A threonine near the start of a helix, with a glycine-containing loop just before it, forms a cradle of hydrogen-bonding groups on adenine phosphoribosyltransferase from Pediococcus pentosaceus. This enzyme is the target, and the binder is a three-helix miniprotein of 66 residues. All structures and outcomes here come from computing and comparing predicted interfaces, and none is measured.

Target sequence: MTLDLHDYVASIQDFPEKGVTFRDISPLMENGEAYRQATNAIIKFARDKGVEMIVGPEARGFIVGCPVAYEMGIGFAPARKKGKLPRETVKATYGLEYGKSELYLQKDAIKPGQKVLITDDLLATGGTIAATIELVEKLGGIVVGTAFFIELKDLNGREKIKDYDTLSLMEY

Starting binder sequence: GIFPAEAREAAQFALDLYRRGKISVQNALRAVFMIYQYLDPDDEDDRKAMKFLEGVMEILMKALHQ

Structure prediction before any mutation:
């Protein structure tokens, strides 16, 4: 049975203000069949590309990537904020004038030549995913794709990652 | 997830798109609020980004009501 995953994104009319339609993805994760279907789509994408390792930025990249890694019998490595990972790390920095974000990956998480899928729940302007790609490539990994539950199309994040195959399950 | 630097950039970009007439005030506000919900109030850098986004949302909400 194939579900329309958009049916599992709550649309709250006139919230927070009149004329605005808020999108809440909680029902997608709360419904086991919908969550399985979303996860299976990413699993298929990963298998088609020969993915050997999943990387996801904290915290919601874990929610997307860990079930995929589990089902495929491959590993998952978290990309995390400063000070959250033990042992030696590599860093990527993203940001402009009023502050930068730093994202870290353990130096031994990726083997050179390893095929990596990067997962997250939201693609906005692409900064977080671009930084995550940088971390993987610093370790010699090959990013064969990125996958998201939701893409905010107006924010044009795909342009920042145009050189990578990208799966978005839902677009808004 | 979204990191605070991207959250600020995305919110500013949404505001800029609205001001240039590229998206509606409703769509800009929706985007900023969706991003806001991904930030963790227990993280100091995320809290700072949340304050920035609240400012953007306030601007958009005032525009929506005019």
């Amino acid at each position: 049975m194939t579900l329309d995953l958009h049916d599992y994104v709550a649309s709250i009319q006139d919230f927070p203000e009149k004329g605005v339609t808020f999108r809440d993805i909680s029902p997608l994760m709360e419904n086991g069949e919908a969550y399985r279907q979303a996860t299976n789509a990413i699993i298929k994408f990963a298998r088609d590309k020969g993915v050997e390792m999943i990387v996801g930025p904290e915290a919601r990249g874990f929610i997307v990537g860990c079930p995929v890694a589990y089902e495929m019998g491959i590993g998952f490595a978290p990309a995390r904020k400063k000070g959250k990972l033990p042992r030696e790390t590599v860093k990527a920095t993203y940001g402009l004038e009023y502050g930068k974000s730093e994202l870290y990956l353990q130096k031994d998480a990726i083997k050179p030549g390893q095929k990596v899928l990067i997962t997250d729940d939201l693609l906005a302007t692409g900064g977080t995913i671009a930084a995550t790609i940088e971390l993987v490539e610093k370790l010699g990994g090959i990013v064969v794709g990125t996958a998201f539950f939701i893409e905010l199309k107006d924010l044009n994040g795909r342009e920042k990652i145009k050189d990578y195959d990208t799966l978005s399950l839902m677009e808004y | 997830g979204i990191f605070p630097a991207e959250a600020r950039e995305a919110a500013q970009f949404a505001l800029d798109l609205y001001r240039r007439g590229k998206i509606s005030v409703q769509n800009a506000l929706r985007a900023v609020f969706m991003i806001y919900q991904y930030l963790d109030p227990d993280d100091e850098d995320d809290r700072k980004a949340m304050k920035f986004l609240e400012g953007v949302m306030e601007i958009l909400m005032k525009a929506l009501h005019q």

At the start, the binder's Glu6 sits in that cradle, hydrogen bonding to target residues Thr125 through Thr128. Each candidate makes substitutions in the working design, meaning the best binder so far, and is compared with it.

## Candidate 1: position 61

Asparagine goes in place of Met61, which lies on helix 3 against the target's Glu17. Predicted binding is essentially unchanged, so methionine stays. Asn61 also rests on Glu17, suggesting that this contact does not require a long hydrophobic side chain.

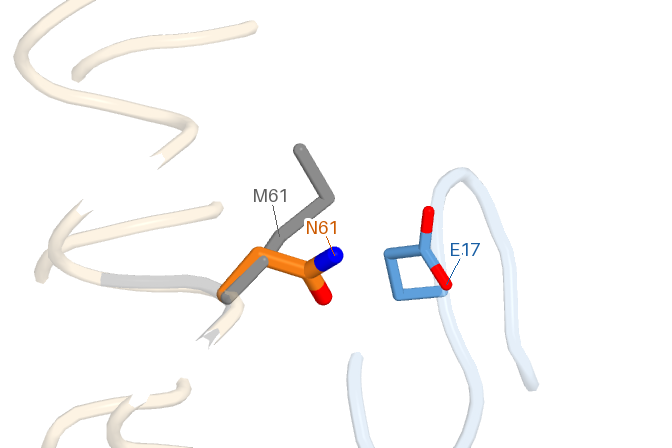
Asparagine in place of Met61 beside Glu17, with the old side chain gray, the new one orange and the target's residues blue. These views use one predicted model apiece and draw its polar contacts as dashes; the discussion ignores those that don't recur across predictions.

## Candidate 2: positions 27 and 30

Helix 2 takes arginine in place of Asn27 and glutamate in place of Arg30. Asn27 only grazes the target's Asp154, while Arg30 leans on target Thr21, close to the like charge of target Arg23.

The pair is predicted to strengthen binding greatly, and this becomes the working design. Arg27 forms a salt bridge with Asp154, and Glu30 forms one with Arg23 while lying against it. Matching charges and relieving repulsion probably explain the gain, although neither substitution can be credited separately.

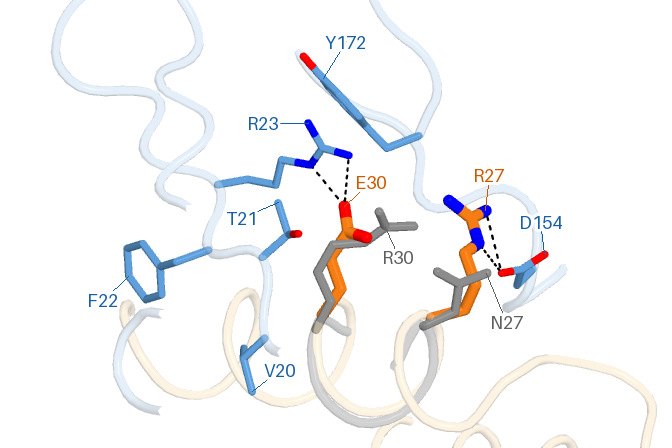
Arginine in place of Asn27 and glutamate in place of Arg30, with target residues including Thr21, Arg23 and Asp154.

## Candidate 3: position 61

This candidate has lysine in place of Met61, which now touches the target's Glu17 and Val20. It performs on a par with the working design in silico and is set aside. Lys61 makes a salt bridge with Glu17 but gives up Val20, so the added attraction may merely offset lost packing.

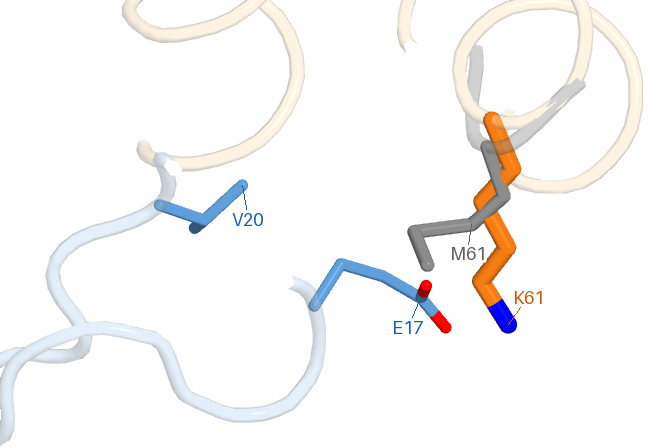
Lysine in place of Met61, near target Glu17 and Val20.

## Candidate 4: position 3

The binder's opening loop receives leucine in place of Phe3, whose ring contacts the target's Glu58, Lys81, Ser101, Leu103 and Thr128. The substitution is expected to enhance affinity and is carried forward.

Leu3 keeps these neighbours except Glu58, and preserves the backbone hydrogen bond to Thr128. The binder's Pro4 also settles against Ser101. A smaller hydrophobic side chain may let this segment seat more comfortably.

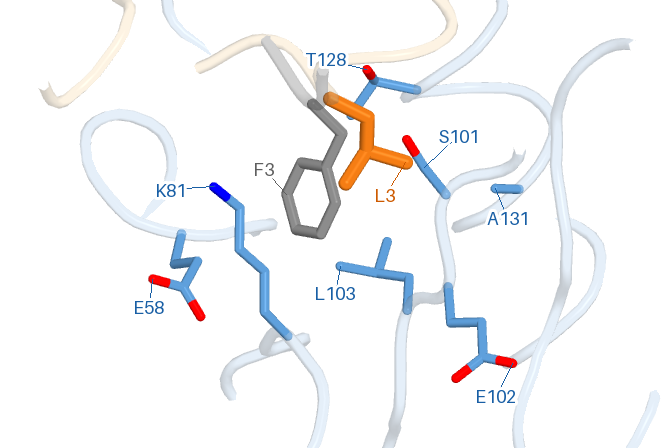
Leucine in place of Phe3, among target Glu58, Lys81, Ser101, Leu103 and Thr128.

## Candidate 5: positions 3 and 9

Proline in place of Leu3 comes with aspartate in place of Glu9. Leu3 nestles among the target's Lys81, Ser101, Leu103 and Thr128, and Glu9, on helix 1, hydrogen bonds to target Tyr94 and Thr125.

In silico, this candidate underperforms by a wide margin, and it is dropped. Pro3 touches Tyr94 and Thr128 but loses the backbone hydrogen bond, while Asp9 bonds to the backbone of target Leu96 instead of the former partners. Proline's lack of an amide hydrogen and aspartate's shorter reach could both contribute.

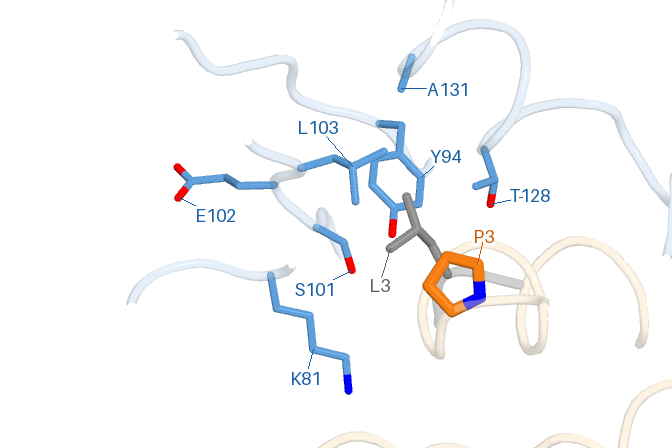
Proline in place of Leu3, with target Tyr94, Ser101, Leu103 and Thr128.

## Candidate 6: positions 3 and 10

Here lysine stands in place of Leu3 and glycine in place of Ala10. Leu3 occupies the pocket by target Leu103, while Ala10, on helix 1, just brushes target Ala124, Thr125 and Leu155.

Together they are expected to reduce affinity, so neither is kept. Lys3 hydrogen bonds to the backbone of target Glu58, but the binder's packing against target Ser101 is lost. A charge may be costly in this pocket, or glycine may loosen the helix; the pairing leaves the cause open.

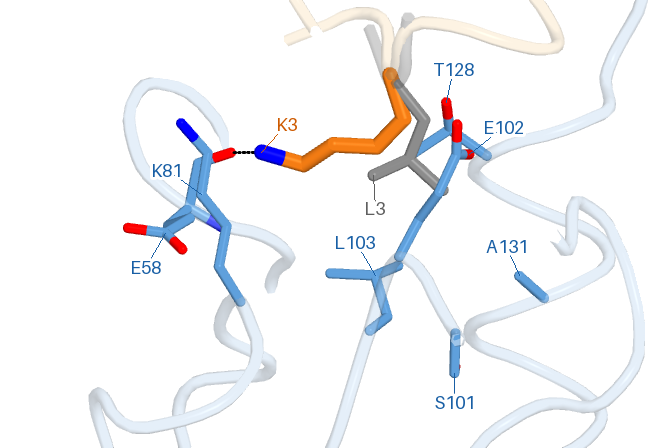
Lysine in place of Leu3, with target Glu58, Ser101, Glu102, Leu103 and Thr128.

## Candidate 7: position 10

Valine is tried in place of Ala10, which skims the target's Ala124, Thr125 and Leu155. Expected affinity holds steady, and alanine remains. Val10 presses more fully on Thr125 and Leu155, while the binder's Glu6 slips off target Tyr94. There seems to be room for a little more nonpolar bulk, with no net reward.

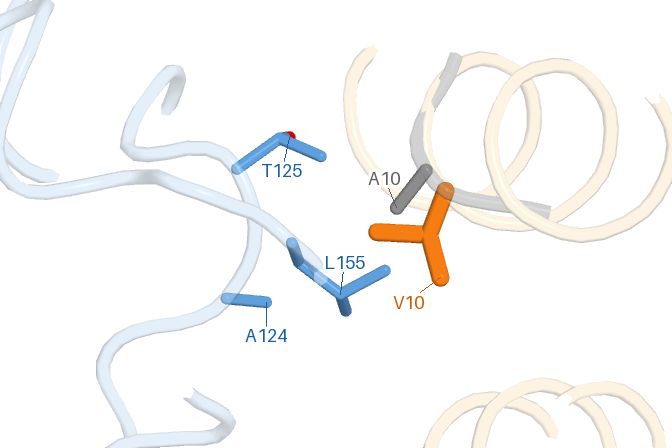
Valine in place of Ala10, beside target Ala124, Thr125 and Leu155.

## Candidate 8: position 46

Helix 3 takes leucine in place of Asp46, a salt-bridge partner of the target's Lys81. This is predicted to weaken binding, and the working design keeps its aspartate. Leu46 hardly reaches Lys81, so the likely cost is a charge pair given up with little packing in return.

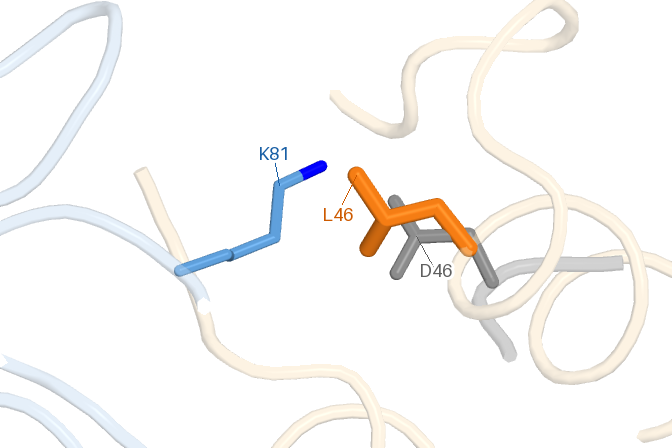
Leucine in place of Asp46, near target Lys81.

## Candidate 9: position 3

Histidine goes in place of Leu3, the loop residue lodged against target Lys81, Ser101, Leu103 and Thr128. The candidate underperforms in silico and is not retained.

His3 hydrogen bonds to Ser101 and to the backbone of target Glu102, yet it loses Lys81, and the binder's Pro4 leaves Ser101. Alongside the phenylalanine result, this suggests that leucine's shape fits better than a ring, even one that adds hydrogen bonds.

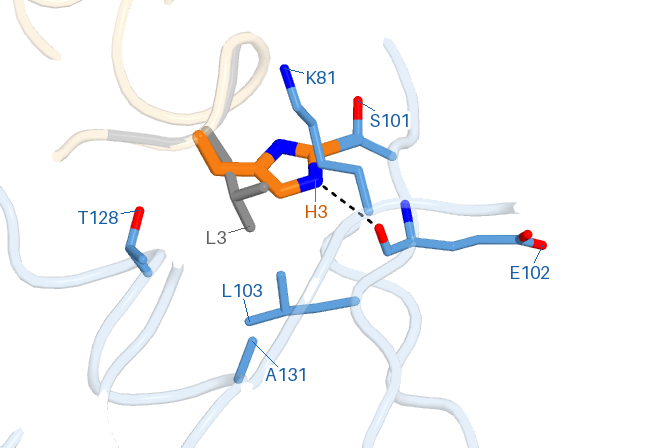
Histidine in place of Leu3, with target Lys81, Ser101, Glu102, Leu103 and Thr128.

## Candidate 10: position 10

The substitution is glutamate in place of Ala10, whose methyl group lightly meets the target's Ala124, Thr125 and Leu155. It is expected to reduce affinity sharply, so alanine stays.

Glu10 lies against Ala124 and hydrogen bonds to Thr125. Elsewhere, the binder's Gly1 loses its hydrogen bond to target Asp121, and its Pro4 and Ala5 part from target Ser101 and Tyr94, respectively. Fitting a long, charged side chain here probably shifts the start of the binder and strips water from the carboxylate.

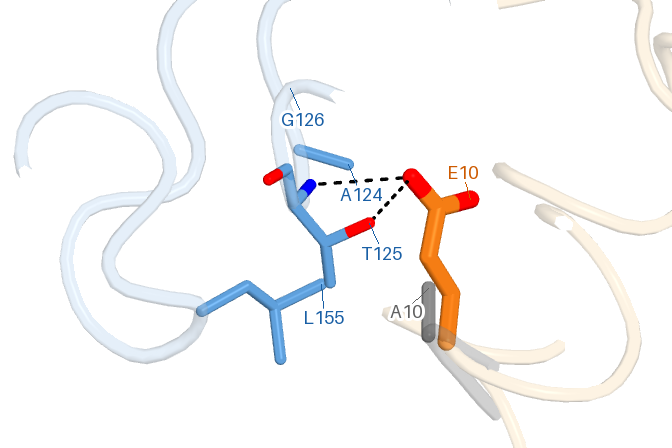
Glutamate in place of Ala10, with target Ala124, Thr125, Gly126 and Leu155.

## Candidate 11: positions 30 and 43

Tyrosine appears in place of both Glu30 and Asp43. Glu30 pairs with the target's Arg23, and Asp43, in the loop before helix 3, pairs with target Lys81. The combination is predicted to weaken binding severely and is discarded.

Tyr30 contacts target Phe22, Arg23, Leu152 and Tyr172, while Tyr43 rests on Lys81 and hydrogen bonds to target Lys84. Both salt bridges are gone. The aromatic packing apparently fails to replace them, though each position's share of the loss is unknown.

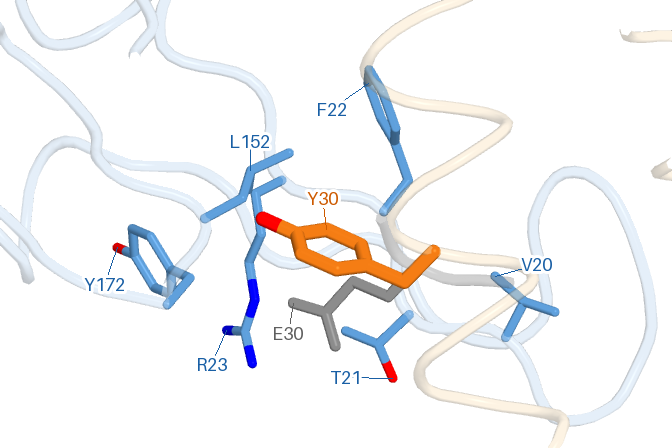
Tyrosine in place of Glu30, with target Phe22, Arg23, Leu152 and Tyr172.

## Candidate 12: positions 8 and 13

Helix 1 receives glutamate in place of Arg8 and alanine in place of Phe13, which touch the target's Tyr98 and Leu155, respectively. Computed binding stays about level, and neither substitution is adopted. Glu8 still lies against Tyr98, whereas Ala13 scarcely meets Leu155. Unless opposing effects cancel, neither the positive charge nor the ring seems essential.

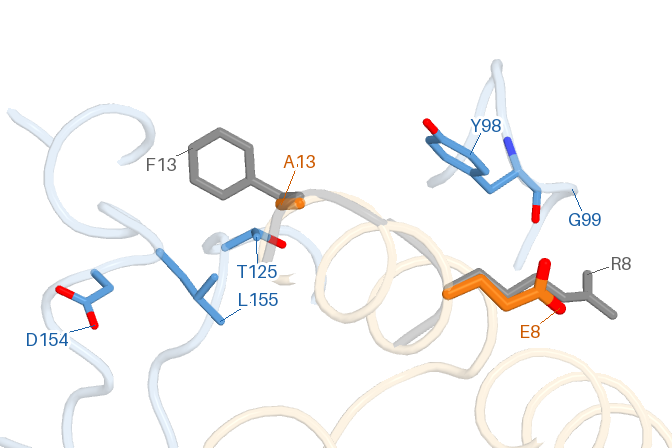
Glutamate in place of Arg8 and alanine in place of Phe13, with target residues including Tyr98 and Leu155.

## Candidate 13: position 35

Valine goes in place of Ile35, a helix 2 residue at the fringe of target Leu122, Leu152 and Leu155. No clear change in affinity is predicted, and isoleucine is retained. Val35 makes similarly glancing contact with target Leu122, Ala124 and Leu152, so trimming this side chain probably removes little from the interface.

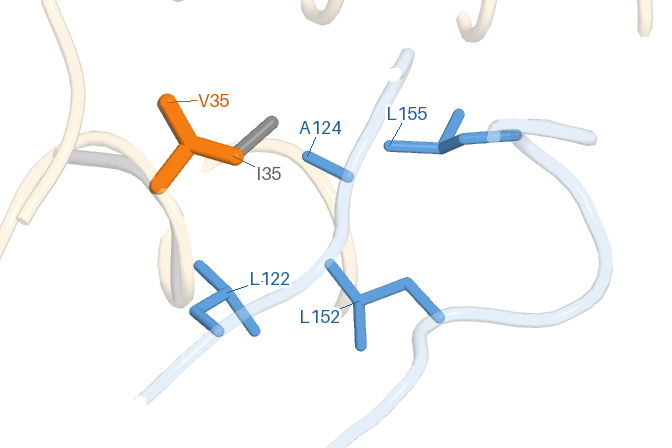
Valine in place of Ile35, near target Leu122, Ala124, Leu152 and Leu155.

## Candidate 14: position 10

This candidate carries lysine in place of Ala10, the small residue facing target Ala124, Thr125 and Leu155. It underperforms heavily in silico and is left behind. The prediction cannot place the binder reliably, so there are no new contacts to interpret. With valine tolerated and glutamate disfavoured, the position seems unsuited to long side chains of either charge.

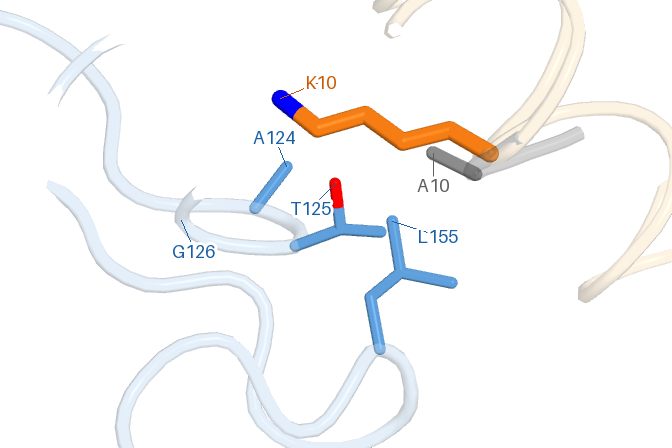
Lysine in place of Ala10, with target Ala124, Thr125, Gly126 and Leu155.

## Candidate 15: position 38

Helix 2 takes glutamate in place of Tyr38, whose ring lies against the target's Arg60 and Leu122. The substitution is predicted to strengthen binding and joins the working design.

Glu38 keeps the Leu122 contact and forms a salt bridge with Arg60. That attraction appears to outweigh both the nearby negative charge of target Asp121 and the loss of the bridge between binder Asp43 and target Lys81.

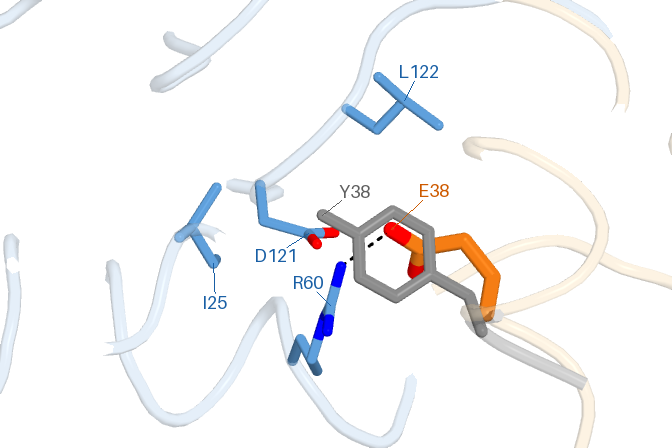
Glutamate in place of Tyr38, with target Ile25, Arg60, Asp121 and Leu122.

## Candidate 16: position 34

Tryptophan stands in place of Met34, which extends from helix 2 to the target's Arg23, Ile150 and Leu152. The two designs are about even in silico, so methionine stays. Trp34 holds these contacts and also reaches target Leu122 and Tyr172. The contacts do not explain why the broader coverage brings no gain.

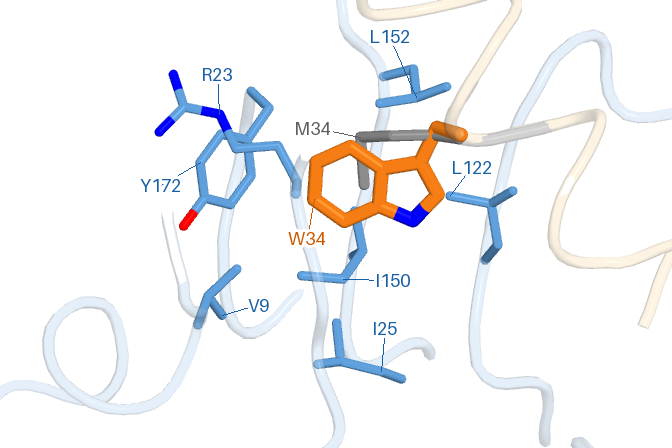
Tryptophan in place of Met34, among target Arg23, Leu122, Ile150, Leu152 and Tyr172.

## Candidate 17: position 52

Glutamine is tried in place of Phe52, a helix 3 residue resting on the target's Tyr98. Modelled affinity is much the same, and phenylalanine is kept. Gln52 finds no lasting partner on the target, which suggests that the contact between the rings contributes little.

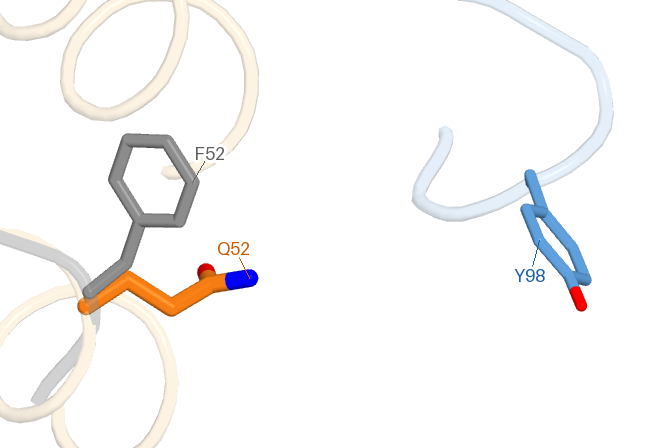
Glutamine in place of Phe52, with target Tyr98.

## What this target wants from a binder

The best design overall is candidate 15, which far outperforms the starting binder in silico and has a confidently predicted interface. It carries leucine in place of Phe3, arginine in place of Asn27, and glutamate in place of both Arg30 and Tyr38.

Final binder sequence: GILPAEAREAAQFALDLYRRGKISVQRALEAVFMIYQELDPDDEDDRKAMKFLEGVMEILMKALHQ

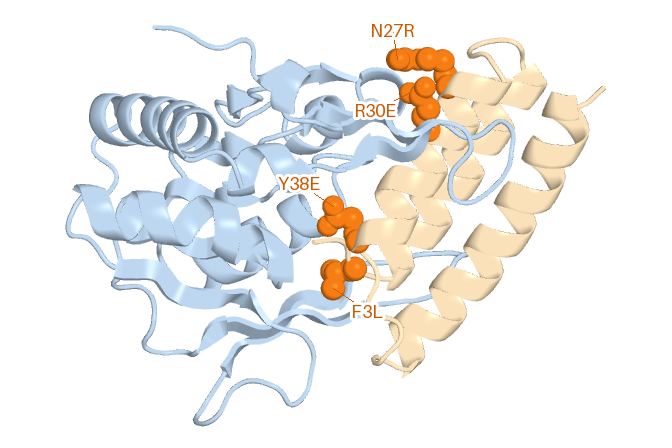
The whole final complex, with the target pale blue, the binder pale orange and the side chains that differ from the start as orange spheres.

The predictions favor complementary charges on the binder: arginine at position 27 for the target's Asp154, and acidic side chains at 30, 38 and 46 for its Arg23, Arg60 and Lys81, respectively. Single substitutions support positions 38 and 46, while the evidence for 27 and 30 comes from paired changes.

Near the threonine cradle, they favor a medium-sized aliphatic residue, leucine, at binder position 3 and a small nonpolar one, alanine or valine, at 10. The binder's Glu6 and Glu9 supply hydrogen bonds there, and its Phe33 covers target Pro16, Val20 and Phe22, although none of these is varied alone. Position 34 accepts methionine or tryptophan, and positions 8, 13, 35, 52 and 61 tolerate the substitutions tried.

The predictions argue against long charged side chains at position 10, rings at 3, and giving up the aspartate at 46. Proline or lysine at 3 and tyrosine at 30 or 43 are also suspect, though seen only in combinations. Throughout, fit and well-placed charge appear to matter more for predicted binding than simply adding contacts.